# Designing a minibinder for a Nostoc DUF192 protein

A tryptophan sits on a target loop, near prolines, tyrosines and a short, glutamate-rich helix. This site belongs to a DUF192 domain-containing protein from Nostoc, and the binder is an 83-residue helical miniprotein.

Target sequence: MALGYAQTRPQDLPVTHILTKGNRTFKLSIASTPEQLEKGLKFRSSLNGDSGMLFNLGGEIYNVPFWMYKVNFPLDIFYLKDNVVTTAVYNAKPCYKNPCPIYKGKVANQVLELATGTANIKVGDRLNIQPLSSAKE

Starting binder: MKLTKSELKNRLRIILYLYFGHQPGRISEERFEDLAENFRPLGIKDEDVKKLYKIAYDEDVDFFEAADKLAERAAEKAIEKKE

Predicted complex (target, then binder):
Amino acid sequence: MALGYAQTRPQDLPVTHILTKGNRTFKLSIASTPEQLEKGLKFRSSLNGDSGMLFNLGGEIYNVPFWMYKVNFPLDIFYLKDNVVTTAVYNAKPCYKNPCPIYKGKVANQVLELATGTANIKVGDRLNIQPLSSAKE
Amino acid sequence: MKLTKSELKNRLRIILYLYFGHQPGRISEERFEDLAENFRPLGIKDEDVKKLYKIAYDEDVDFFEAADKLAERAAEKAIEKKE
Repeated sequence: MALGYAQTRPQDLPVTHILTKGNRTFKLSIASTPEQLEKGLKFRSSLNGDSGMLFNLGGEIYNVPFWMYKVNFPLDIFYLKDNVVTTAVYNAKPCYKNPCPIYKGKVANQVLELATGTANIKVGDRLNIQPLSSAKE
Repeated sequence: MKLTKSELKNRLRIILYLYFGHQPGRISEERFEDLAENFRPLGIKDEDVKKLYKIAYDEDVDFFEAADKLAERAAEKAIEKKE
């Protein structure tokens, strides 16, 4: 099975949210549709240390499977239930050939991916994730 | 339950994408049970999950289309409950 052109291009999602943790600020784009969730950070050449992707699962999911297939840099993966970290996977490594490891979170309604080693986030932490302010608010 | 029909459909599609879109093809018995656990509260019987699993395995069919049909049926059933 050969990858098509669209499958080999990174997605370009706008920054819509900000995570603050200690004195650090992270700009987050949101993946929400099934297609956006499937693509995630695949095919991207890099991820800035102050950037990340928030995966909006649309409700609580148990035994949430995430993986690193075609992701080109290591990630920390944080499974969130209502902004509280329920599972943390540190330094998940790129994988280019199936079968890839599956990283399971116990329960989550969101998943946060950051470049590995950029945030001091632990299981049990309540994360401060806010939408970007606008002039209309 | 507070989910709109559209939200329920989207939730079912997301679950199916997590289990099939990331690693299509063979799914272990353990991953089938994980999938079934997420579907039972939504009113999806294990036998219907097995049908989706078999389709994923045997036909190279568009799992997103199958997920869409399943989500639509579940959402329609939720709307009909006041009958």

Structures and outcomes alike are computed rather than measured, with each effect drawn from a comparison of predicted complexes. Every mutant is made from, and compared with, the baseline, meaning the best design so far. All mutations are in the binder.

## The first helix and its neighbours

Problem: Is R to D at position 13 predicted to enhance binding, be neutral or be detrimental?

Solution: Detrimental, so the baseline stays. R13, in the first helix, rests against target P34 and forms a salt bridge with target E35. Aspartate only grazes the proline and loses the bridge. Placing a negative charge near a glutamate probably adds to the cost.

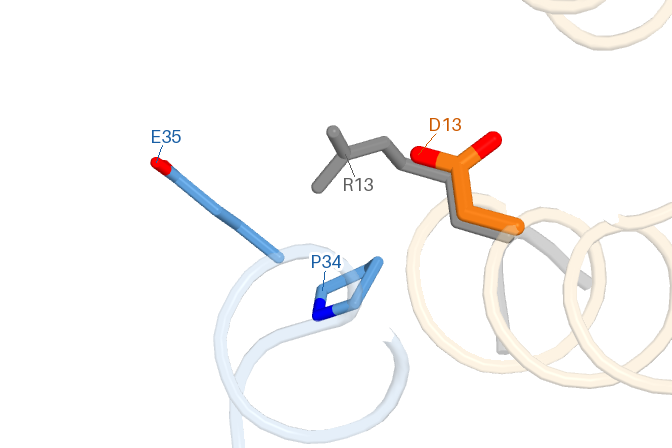
R to D at position 13 beside target P34 and E35, with the old side chain gray, the new one orange and target residues blue. These views use one predicted model apiece and draw its polar contacts as dashes; the text goes by what most predictions agree on, which may be fewer bonds.

Problem: For tighter binding, is it worth synthesizing a mutant with N to V at position 10, Y to M at 19, H to R at 22 and E to D at 30?

Solution: No, it is predicted to bind far worse. In the baseline, Y19 hydrogen-bonds to the backbone of target Y62 and N63, H22 engages target W67, and E30 pairs with target K104. Methionine lacks tyrosine's hydroxyl and aspartate shortens the reach, but the mutant cannot be placed reliably, so the cause is open.

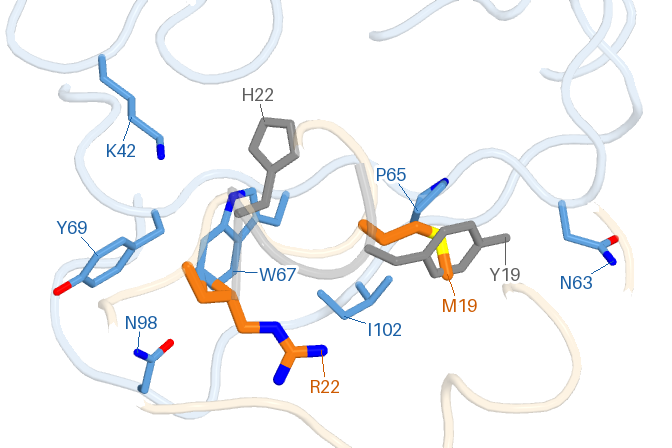
H to R at position 22 and Y to M at 19, with target N63, P65 and W67.

Problem: Categorise the expected effect on affinity of R to F at position 13, I to L at 15, L to F at 18 and E to F at 37.

Solution: Affinity-reducing, by prediction. I15 and L18 lie against target I61, with L18 also reaching target P65 and F66. The mutations reshape that hydrophobic surface and remove the polar groups that meet target E35 and N63. Without a dependable pose, none can be singled out.

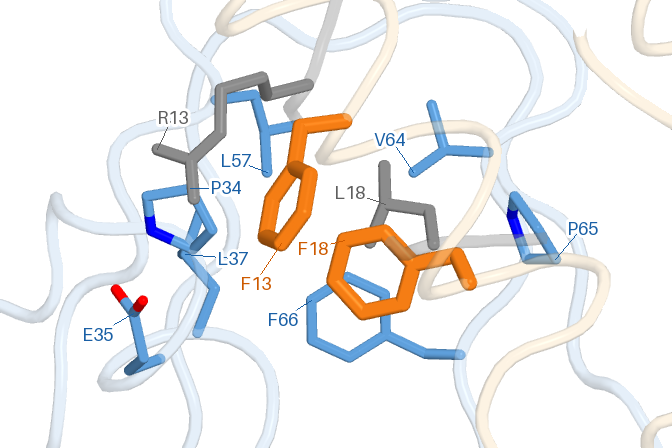
L to F at position 18 and R to F at 13, with target P34, E35, P65 and F66.

Problem: With N to I at position 10, R to Y at 13, Y to W at 19 and D to W at 34, is less affinity predicted than for the baseline?

Solution: Yes, far less. R13 and D34 form salt bridges with target E35 and K104, which neutral aromatic rings cannot replace. That is a plausible cost, although the mutant's placement is too uncertain to confirm it.

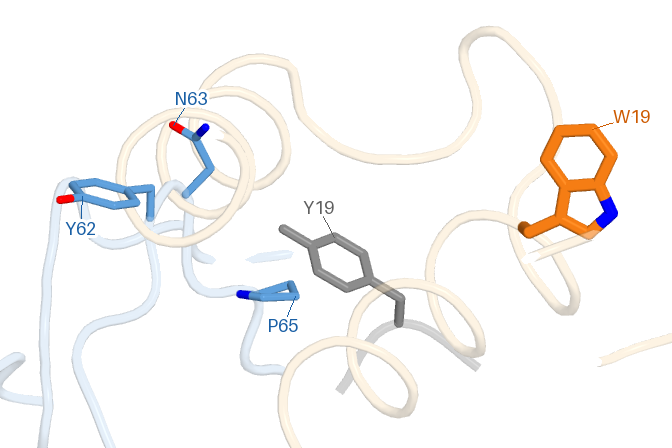
Y to W at position 19, laid onto the earlier design's pose, with target Y62, N63 and P65.

## The loop facing target W67

Problem: Classify the predicted effect of H to I at position 22: enhancing, neutral or detrimental?

Solution: Neutral, and the baseline is unchanged. H22 touches target E38 and W67 and hydrogen-bonds to the tryptophan. Isoleucine gives up the hydrogen bonding but settles against target P65, F66 and W67. Nonpolar contact seems to compensate for the polar contact lost.

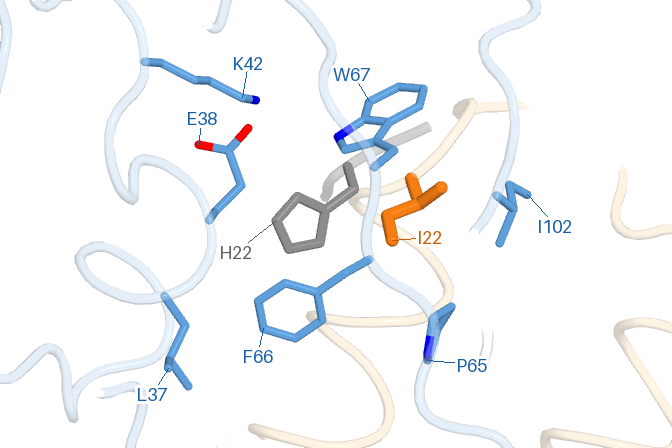
H to I at position 22, with target E38, P65, F66 and W67.

Problem: Is F to P at position 20 worth making for tighter binding?

Solution: Likely yes: it is predicted to bind better and becomes the baseline. F20 has no consistent contact with the target, whereas proline nestles against target W67 and I102. Proline rings pair well with aromatic faces and restrain the backbone, which may outweigh the hydrogen bond that binder H22 loses to the tryptophan.

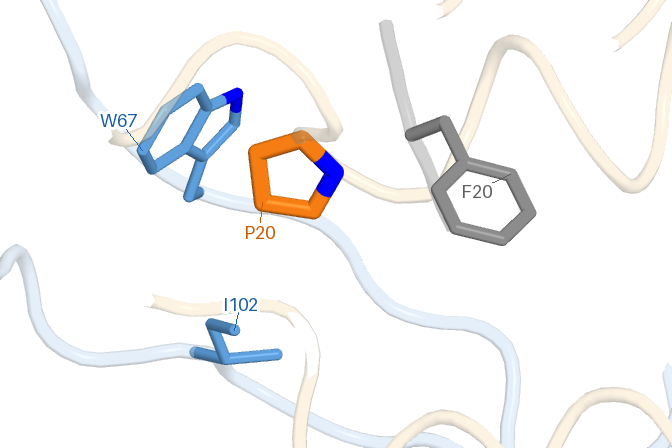
F to P at position 20, with target W67 and I102.

Problem: Are H to Q at position 22, L to I at 35 and K to L at 77 together predicted to be affinity-enhancing, affinity-reducing or affinity-neutral?

Solution: Affinity-enhancing, and all three are carried forward. Q22 loses histidine's contact with target W67, while positions 35 and 77, in the second and fourth helices, make no lasting target contact before or after. Binder Y17 gains contact with target E38, but the contacts do not clearly explain the improvement.

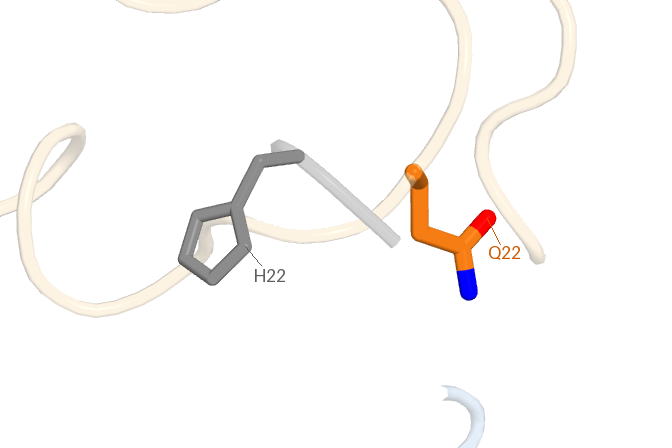
H to Q at position 22, with the old binder laid onto the new pose and no target residue close enough to draw.

## The second helix and its surroundings

Problem: Does a mutant with R to Y at position 13, I to V at 14 and D to S at 34 retain less predicted affinity than the baseline?

Solution: Yes, much less. I14 fits against target P34, L37 and L57, and the smaller valine may fill that space poorly. The charges that pair with target E35 and K104 also disappear. No trustworthy pose emerges to separate these explanations.

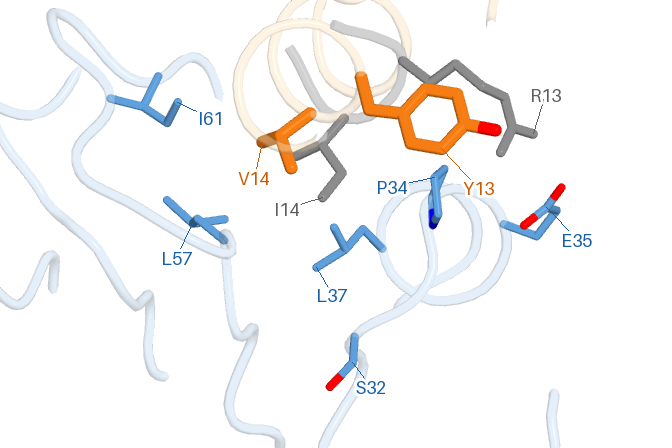
I to V at position 14 and R to Y at 13, with target P34, E35, L37 and L57.

Problem: How would you classify the computed effect of E to Q at position 37?

Solution: Neutral, so E37 stays. Glutamine preserves glutamate's hydrogen bond to target N63 and also leans on target Y62. This second-helix position apparently can do its job without a charge.

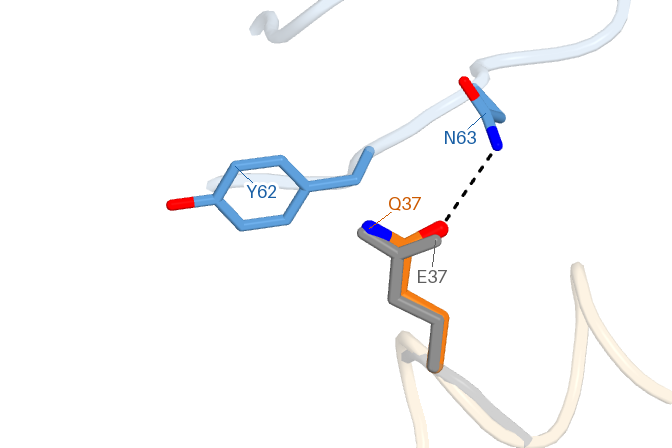
E to Q at position 37, with target Y62 and N63.

Problem: If the goal is tighter binding, should K to T at position 45 be synthesized?

Solution: No, it is expected to bind worse. Neither residue at this loop position holds a target contact, and binder Y19 even gains a hydrogen bond to the backbone of target N63. The contacts leave the loss unexplained.

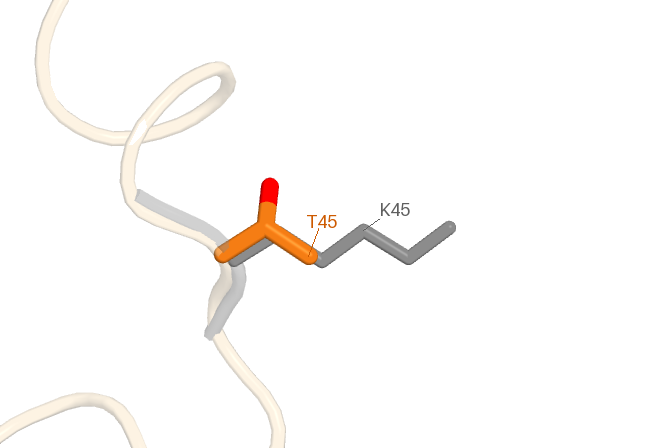
K to T at position 45, with no target residue close enough to draw.

Problem: Categorise F to K at position 32 by its predicted effect on affinity.

Solution: Affinity-neutral, and it is not adopted. Although it lies in the second helix, neither side chain engages the target, which may be why such a large chemical change matters so little.

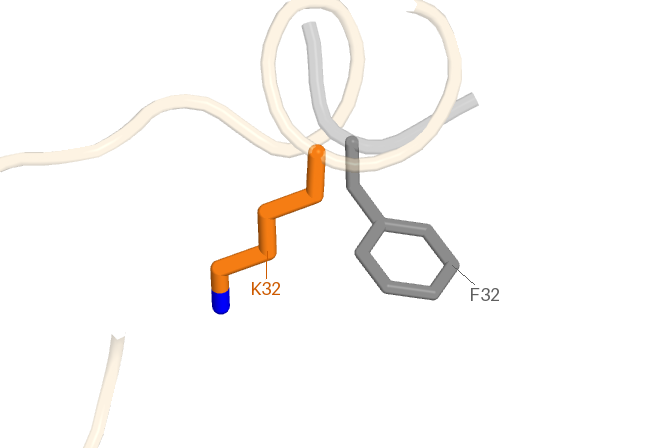
F to K at position 32, with no target residue near enough to show.

## The helical face and the scaffold behind it

Problem: Is less affinity expected after R to M at position 11, Y to L at 17, L to F at 18 and N to L at 38?

Solution: Yes, the predicted loss is large. R11 and N38 hydrogen-bond to the backbone of target E60 and Y62, respectively, which methionine and leucine side chains cannot do. Y17 covers target P34, E35 and E38, and L18 meets target P65. The mutant's pose is unreliable, so blame stays with the group.

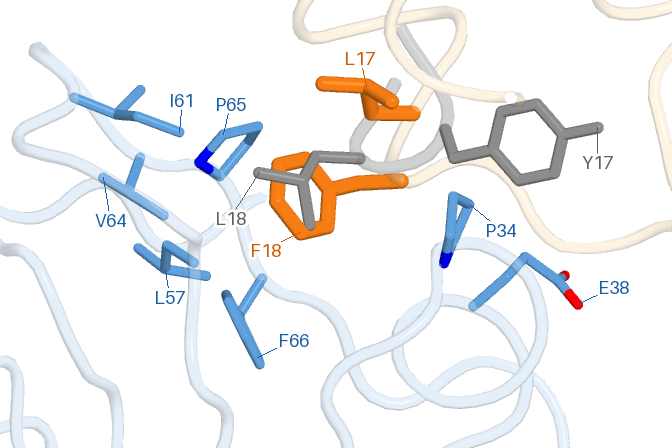
L to F at position 18 and Y to L at 17, with target P34, E38, P65 and F66.

Problem: Classify the modelled effect of G to T at position 21, F to K at 32 and A to L at 66.

Solution: Detrimental. G21 brushes target W67, while none of the new residues keeps a target contact. Since the mutation at 32 is neutral alone, suspicion falls on the other two or on the combination. Threonine might restrict the loop beside P20, or leucine might crowd the fourth helix.

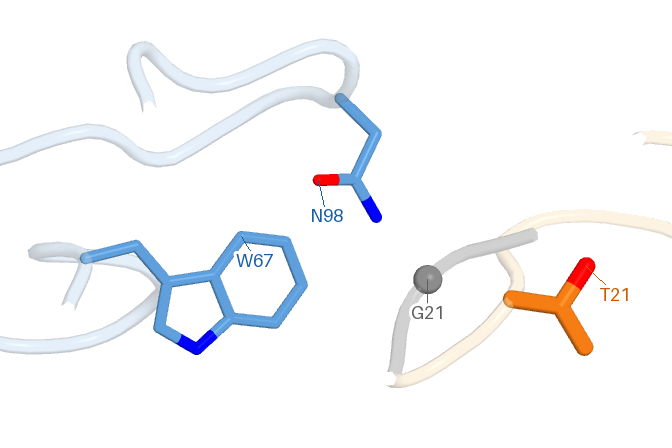
G to T at position 21, with target W67 and N98.

Problem: Is a mutant with I to E at position 14, Y to W at 17, E to A at 37 and N to W at 38 a good candidate for tighter binding?

Solution: No, far weaker binding is predicted. Glutamate puts a charge where I14 meets target P34, L37 and L57, and the mutations at 37 and 38 remove the groups that hydrogen-bond to target N63 and Y62. These are plausible costs only, since no convincing pose is found.

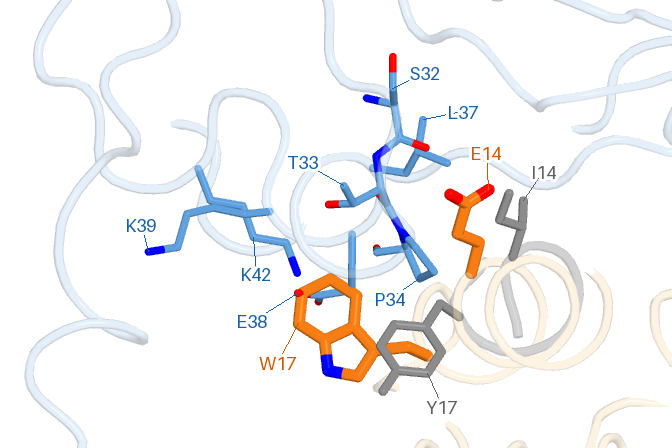
Y to W at position 17 and I to E at 14, laid onto the earlier design's pose, with target P34, L37 and E38.

Problem: Which predicted affinity category fits I to M at position 15, L to E at 18 and Y to H at 19?

Solution: Strongly affinity-reducing. I15 contacts target I61, while L18 and Y19 rest on target P65. A carboxylate probably suits this nonpolar patch poorly, but the mutant's placement is doubtful and no mutation is tested alone.

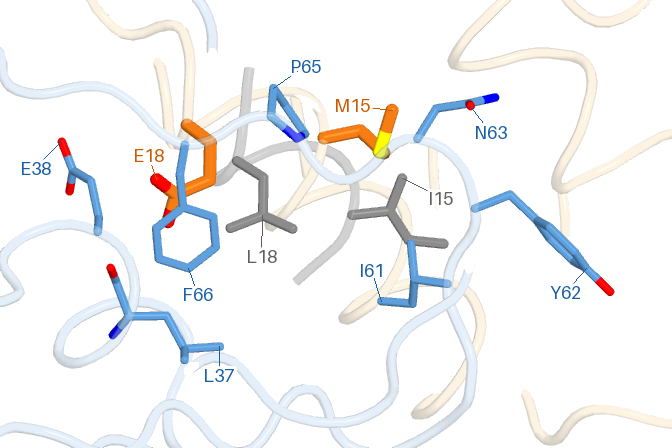
L to E at position 18 and I to M at 15, with target I61, P65 and F66.

Problem: With K to R at position 9, P to A at 41, D to I at 62 and A to K at 67, is the binder predicted to retain less affinity than the baseline?

Solution: No, it is predicted to hold more, and all four are kept. P41 only skims target Y62, whereas alanine sits against it and may suit the second helix better. The other three make no regular target contact. Binder P20 gains target P65, while E30 loses its salt bridge to target K104 and D34 its hydrogen bond to target N63. Credit belongs to the set.

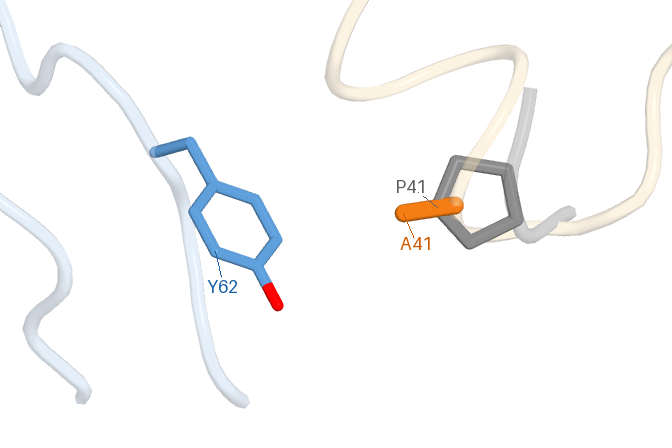
P to A at position 41, with target Y62.

## What the target wants

That last mutant is the best design overall, with a confidently modelled interface and far better predicted binding than the start.

Final binder: MKLTKSELRNRLRIILYLYPGQQPGRISEERFEDIAENFRALGIKDEDVKKLYKIAYDEDVIFFEAKDKLAERAAELAIEKKE

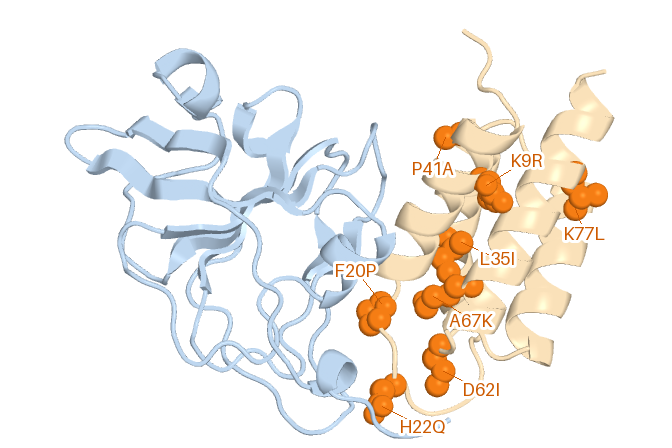
The whole final complex, with the target pale blue, the binder pale orange and side chains that differ from the start as orange spheres.

The predictions favor aliphatic side chains at binder positions 14, 15 and 18, covering target P34, L37, L57, I61, P65 and F66, with Y17 lying along the target helix. They also favor proline at 20 against target W67 and I102, the only gain traced to a single mutation. Position 22 is more permissive; its glutamine ends up beside target Y69 and N98.

Around this core, the favored design keeps R13 paired with target E35, D34 paired with target K104, and R11 and N38 bonded to the target backbone. Position 37 accepts glutamate or glutamine opposite target N63, and a small alanine at 41 fits against target Y62.

The predictions argue against an acid at 13 and threonine at 45. More tentatively, because the evidence comes from combined mutations, they disfavor charges in the hydrophobic patch and bulky or nonpolar replacements for the polar residues around it.